# Editing a minibinder against Required for excision 1-B domain-containing protein

The target is a vertebrate protein, Required for excision 1-B domain-containing protein, or possibly one domain of it. Its binding site is mostly helical, with aromatic and aliphatic side chains flanked by charged ones.

Target sequence: MAEDDVASLVHRFYTLQTERVEAYHLFEEGHRAYLRSAPNYDFPRYRQLVHEITVAFSGISRDILQIKEKLGGPSGRADLAQHLARLQEKEKEKLELTAQLQLAKQNVQDQPGEEAHVEEVRQLKHRLIQTIETISEILQDFKYDSEEIG

Starting binder, 94 residues: SQIEELKEDFEKLEKLLKKAIDDDDIDDDTKERFRKLLKFVKKGEKKLDKFDDEDEDELSKGKRIGYFVSIVTYLTIVFALYFDKFEDVFEKIQ

All structures and binding outcomes here are computed, and none comes from an experiment.

The binder's helix 3 supplies most of the starting interface, lying against target residues that include Phe27, Phe43, Leu95 and Leu103. Helices 1 and 2 add salt bridges to target Arg47 and Glu96. Each variant is made from, and compared with, the current lead, initially the starting binder.

## Helix 3 and its neighbours

Gly66Asp + Ala80Val + Phe83Met lowers predicted affinity. The variant has no reliable pose, so only the old contacts offer clues. Binder Gly66 grazes target Tyr34, Phe43 and Gln106, where a carboxylate may be hard to bury. Binder Ala80 barely reaches target Thr54 and Ser58, and binder Phe83 has no stable contact.

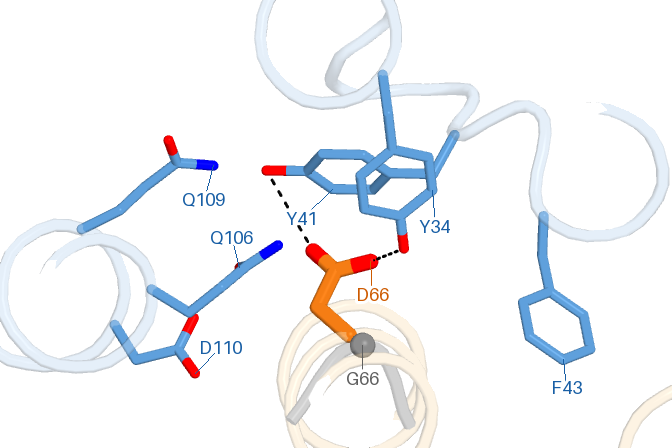
Gly66Asp near target Tyr34, Phe43 and Gln106, with the old side chain in gray, the new in orange and target residues in blue. Here and below, any dashes link polar atoms that lie close in one sampled model; the discussion ignores those that don't recur across predictions.

With Ile65Val + Ala80Gly + Phe86Leu, predicted affinity is lower and the binding mode uncertain. All three edits shrink side chains, including binder Ile65 against target Phe43 and binder Phe86 against target Ser58. Lost packing is a plausible cause, and glycine may also loosen the helix.

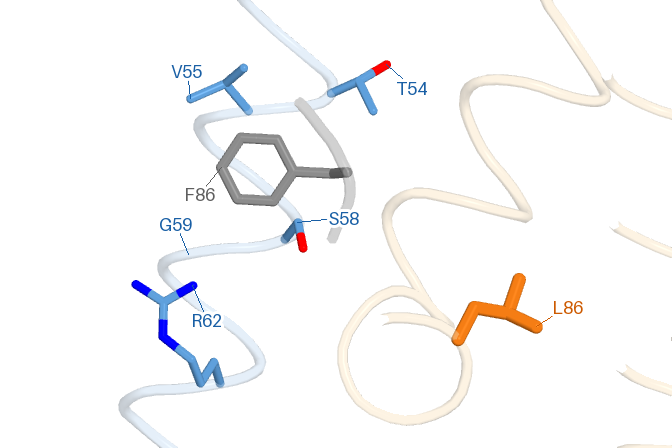
Phe86Leu, overlaid on the current lead's pose, near target Thr54, Val55 and Ser58.

Predicted affinity also falls for Arg33Glu + Ala80Glu, which cannot be placed with confidence. Binder Arg33 forms a salt bridge with target Glu96, so reversing its charge could turn attraction into repulsion. Binder Glu80 would bring a charge beside uncharged target Thr54 and Ser58.

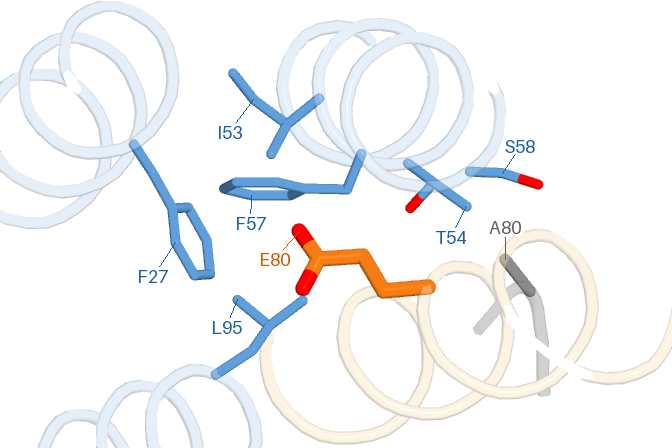
Ala80Glu, overlaid on the current lead's pose, near target Phe27, Thr54 and Ser58.

Gly66Ala + Ala80Val + Leu81Ala gives much higher predicted affinity and becomes the current lead. Binder Ala66 rests against target Tyr41 and Phe43, and its backbone hydrogen-bonds to target Gln106. Binder Val80 packs against target Thr54 and Ser58, while binder Ala81 keeps target Leu95 but gives up Lys92.

Elsewhere, binder Ile77 gains target Ala99, while binder Lys63 and Phe90 loosen from target Asp110 and His51. Small nonpolar groups may seat the helix more snugly, though no edit can be credited alone. The first variant also carries Val80, so its loss probably stems from Asp66 or Met83.

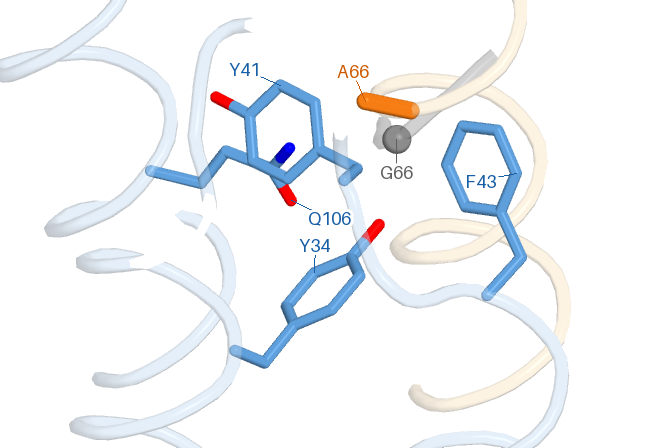
Gly66Ala beside target Tyr34, Tyr41, Phe43 and Gln106.

## Helix 1 and the middle of helix 3

Gln2Glu + Tyr74Phe has lower predicted affinity. Binder Glu2 still lies against target Phe43. Binder Phe74 retains target Ala99 and Gln100 but loses its contact with Leu103 and, lacking a hydroxyl, the hydrogen bond to Gln100. Those losses may account for the decline.

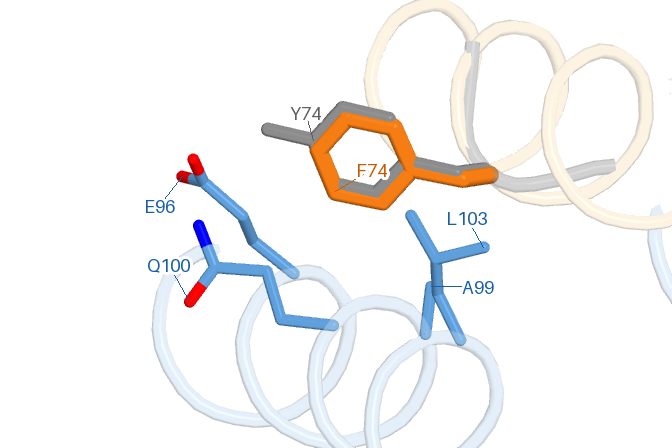
Tyr74Phe beside target Ala99, Gln100 and Leu103.

For Gln2Glu + Asp28Glu, predicted affinity is lower too. This time binder Glu2 slips away from target Phe43, although binder Lys63 regains target Asp110. Binder position 28 makes no lasting contact in either form. Glu2 is common to both variants, which casts suspicion on it without isolating it.

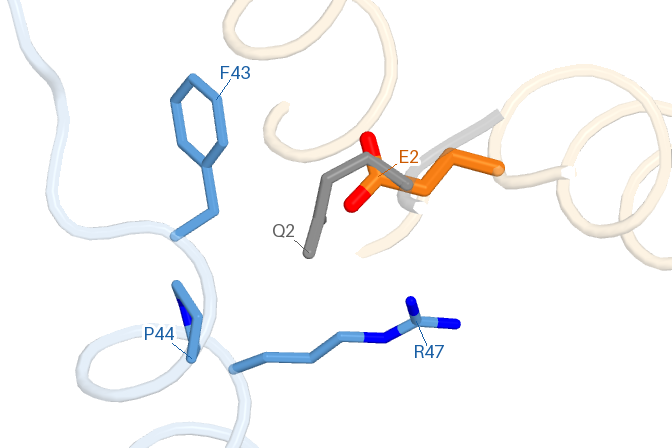
Gln2Glu near target Phe43, Pro44 and Arg47.

Glu5Lys + Tyr74Phe + Ile77Glu sharply lowers predicted affinity, leaving no dependable pose. Binder Glu5 pairs with target Arg47, which a lysine would probably repel. Binder Ile77 nestles among target Phe27, Leu95 and Ala99, where glutamate would shed water without finding a countercharge. The hydroxyl of binder Tyr74 is gone as well.

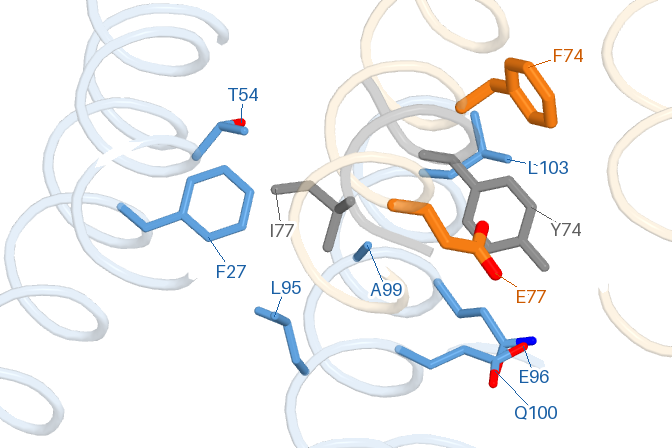
Tyr74Phe + Ile77Glu, overlaid on the current lead's pose, near target Phe27, Leu95, Ala99 and Gln100.

## Along helix 3, from target Asp110 to Ser58

Predicted affinity is much higher with Lys63Arg + Tyr67Lys, which takes over as the current lead. Binder Arg63 settles against target Asp110, which the lysine only brushes. Binder Lys67 preserves the packing on target Leu103 and adds a hydrogen bond to Asn107. Long, positive side chains seem to suit this edge, offering carbon for packing and polar tips near an acidic residue.

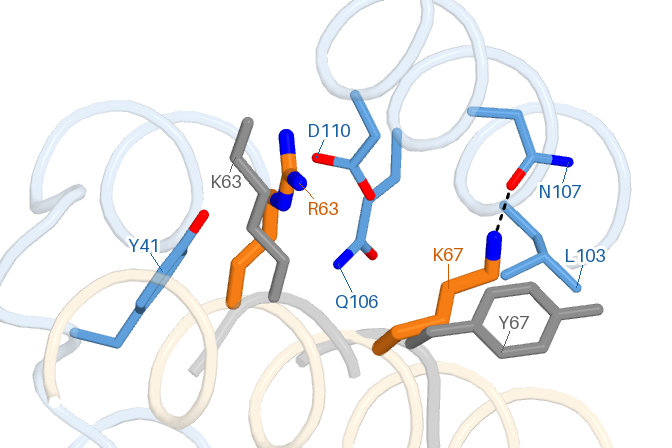
Lys63Arg + Tyr67Lys beside target Leu103, Asn107 and Asp110.

Leu59Tyr + Lys67Leu + Val80Gln leaves predicted affinity far lower. Binder Tyr59 keeps the contact with target Pro39, but binder Leu67 cannot hydrogen-bond to target Asn107 and only skims Leu103. Binder Gln80 stays against target Thr54 and hydrogen-bonds to Ser58. Nearby, binder Ala81 trades target Leu95 for Lys92, and binder Phe86 leaves target Ser58. The new bond apparently cannot offset the disturbed packing.

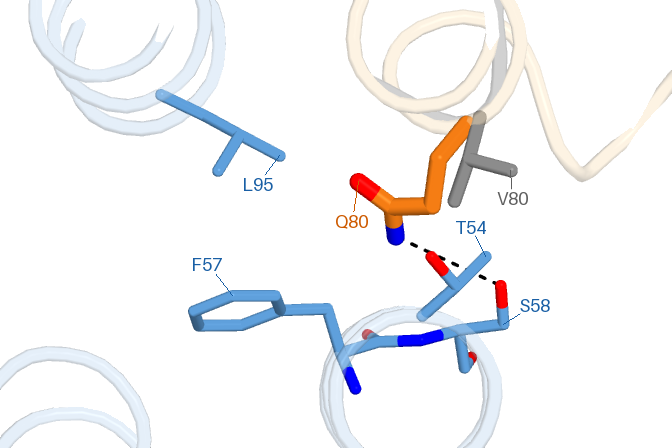
Val80Gln beside target Thr54, Phe57 and Ser58.

A large drop in predicted affinity follows Leu6Gln + Ser70Arg + Ala81Thr, and the pose is unresolved. Binder Ser70 hydrogen-bonds to target Gln106 at a spot that may be too tight for arginine. Binder Thr81 would put a branched, polar group against target Leu95. Binder Leu6 hardly meets target Arg47, so its edit might act through the binder's own fold.

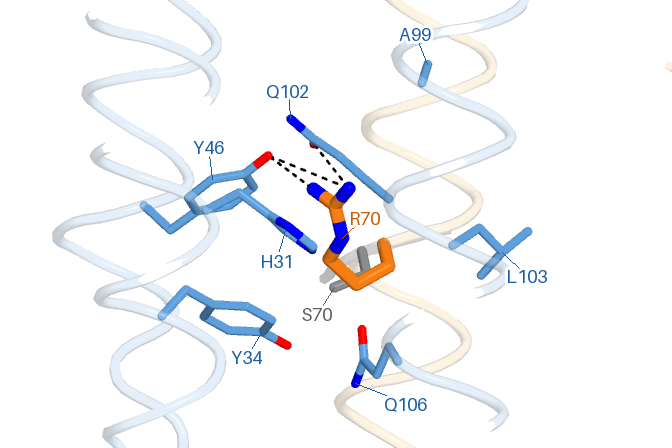
Ser70Arg near target Tyr34, Tyr46, Leu103 and Gln106.

With Arg63Trp + Val80Asp, predicted affinity is much lower, again without a trustworthy pose. Tryptophan removes the positive charge beside target Asp110, and aspartate replaces the nonpolar group resting on target Thr54 and Ser58. Either could be responsible.

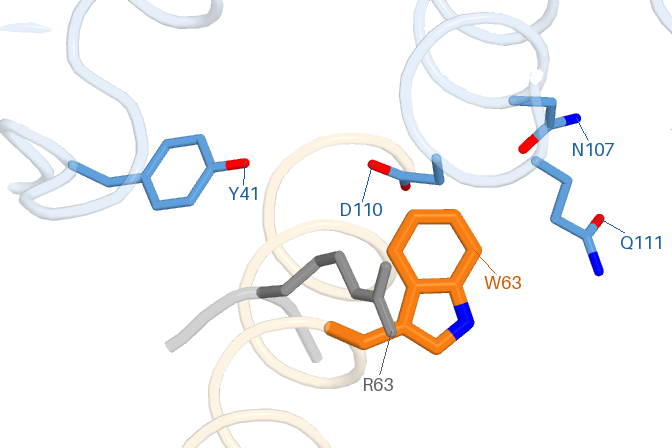
Arg63Trp, overlaid on the current lead's pose, near target Tyr41, Asn107 and Asp110.

## The charged rim

Asp9Tyr + Arg63Lys lowers predicted affinity substantially. Binder Tyr9 forfeits the salt bridge to target Arg47 and finds no steady replacement. Binder Lys63 only grazes target Asp110, suggesting that arginine's shape matters as well as its charge. A new contact between binder Phe90 and target Thr54 does not appear to compensate.

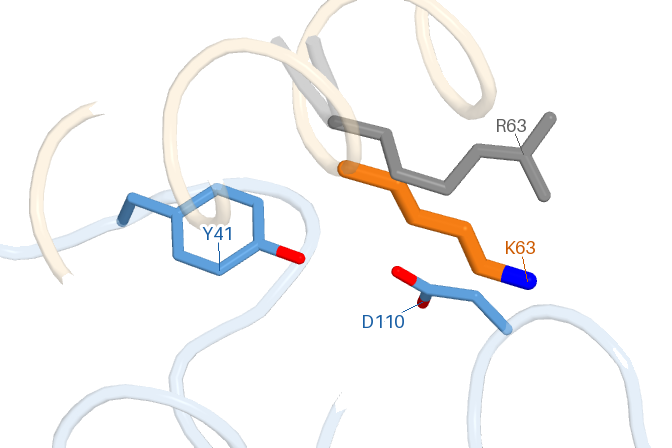
Arg63Lys near target Tyr41 and Asp110.

Predicted affinity is lower for Ser70Ala + Tyr82Phe. Each edit deletes a hydroxyl: binder Ala70 loses the hydrogen bond to target Gln106, and binder Phe82 the one to target Glu96. The ring still lies against target Lys92 and Glu96, so the missing bonds are the likelier cause.

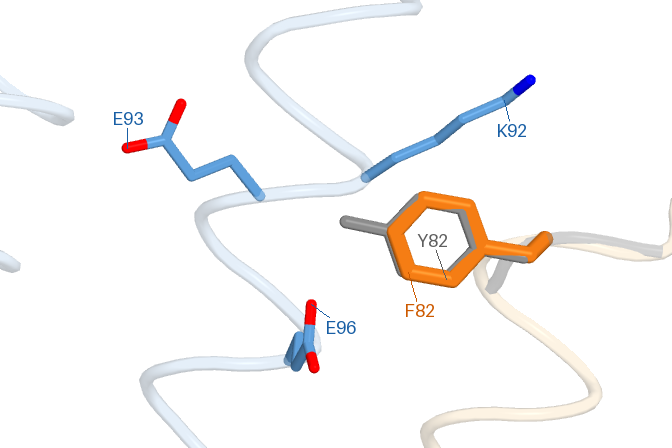
Tyr82Phe beside target Lys92, Glu93 and Glu96.

Val78Lys + Ala81Glu + Glu87Asp brings far lower predicted affinity and no well-defined complex. Binder Val78 packs against target Glu96, so lysine might look complementary, but it may not fit. Binder Glu81 would press a charge against target Leu95. Binder Glu87 has no regular contact to lose.

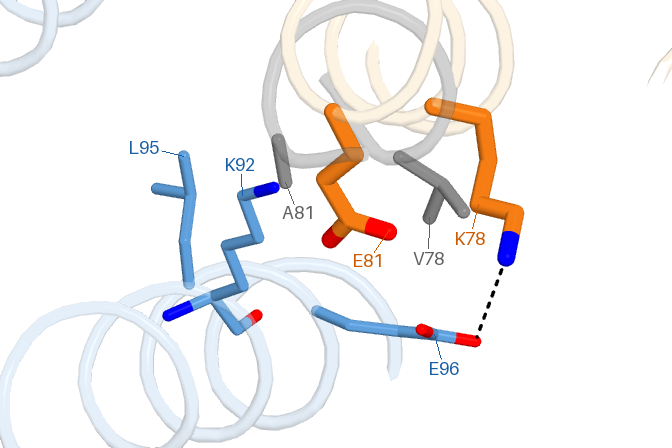
Val78Lys + Ala81Glu near target Lys92, Leu95 and Glu96.

Arg33Lys + Leu59Glu raises predicted affinity and becomes the current lead. Binder Lys33 maintains the salt bridge to target Glu96, and binder Glu59 lies against target Pro39 as leucine does. These unchanged contacts do not explain the gain.

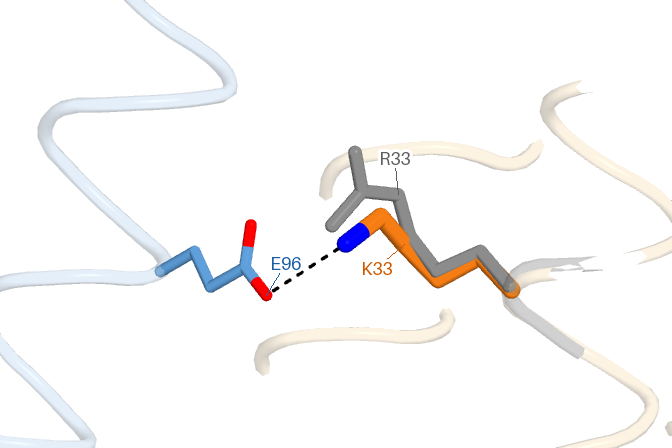
Arg33Lys beside target Glu96.

## The interface as a whole

This lead is the best design overall, with a confidently modelled interface and much higher predicted affinity than the starting binder. It carries Arg33Lys + Leu59Glu + Lys63Arg + Gly66Ala + Tyr67Lys + Ala80Val + Leu81Ala.

Final sequence: SQIEELKEDFEKLEKLLKKAIDDDDIDDDTKEKFRKLLKFVKKGEKKLDKFDDEDEDEESKGRRIAKFVSIVTYLTIVFVAYFDKFEDVFEKIQ

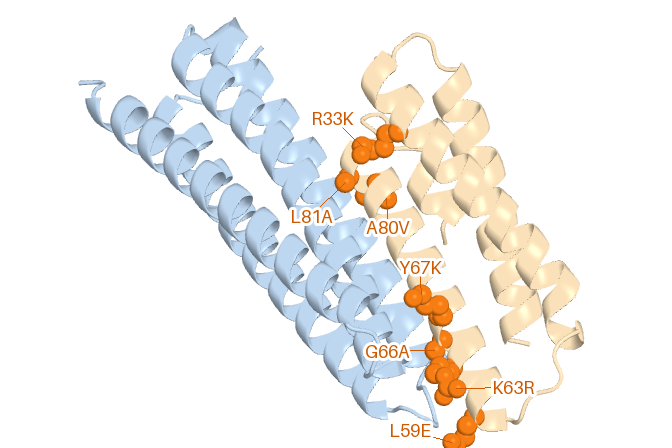
The final complex, with the target in pale blue, the binder in pale orange and side chains that differ from the start as orange spheres.

The predictions favor a closely fitted, mostly nonpolar face on helix 3, although grouped edits make each position's preference an inference. Binder Ala66 fits against target Tyr41 and Phe43, Val80 against target Thr54 and Ser58, and Ala81 against target Leu95. Binder Ile77 meets target Phe27, Ile53, Leu95 and Ala99. Binder Val69 and Thr73, never varied, cover target Tyr46 and its neighbours.

Around that core, the predictions favor matched polar groups: binder Arg63 at target Asp110, Lys67 at target Asn107, and the hydroxyls of Ser70 and Tyr82 at target Gln106 and Glu96. They also favor keeping binder Tyr74 beside target Gln100, acids at binder positions 5 and 9 for target Arg47, and a positive residue at binder position 33 for target Glu96.

They disfavor acids at binder positions 66, 77, 80 and 81, bulk at 70, and edits that remove these hydroxyls or break the salt bridges.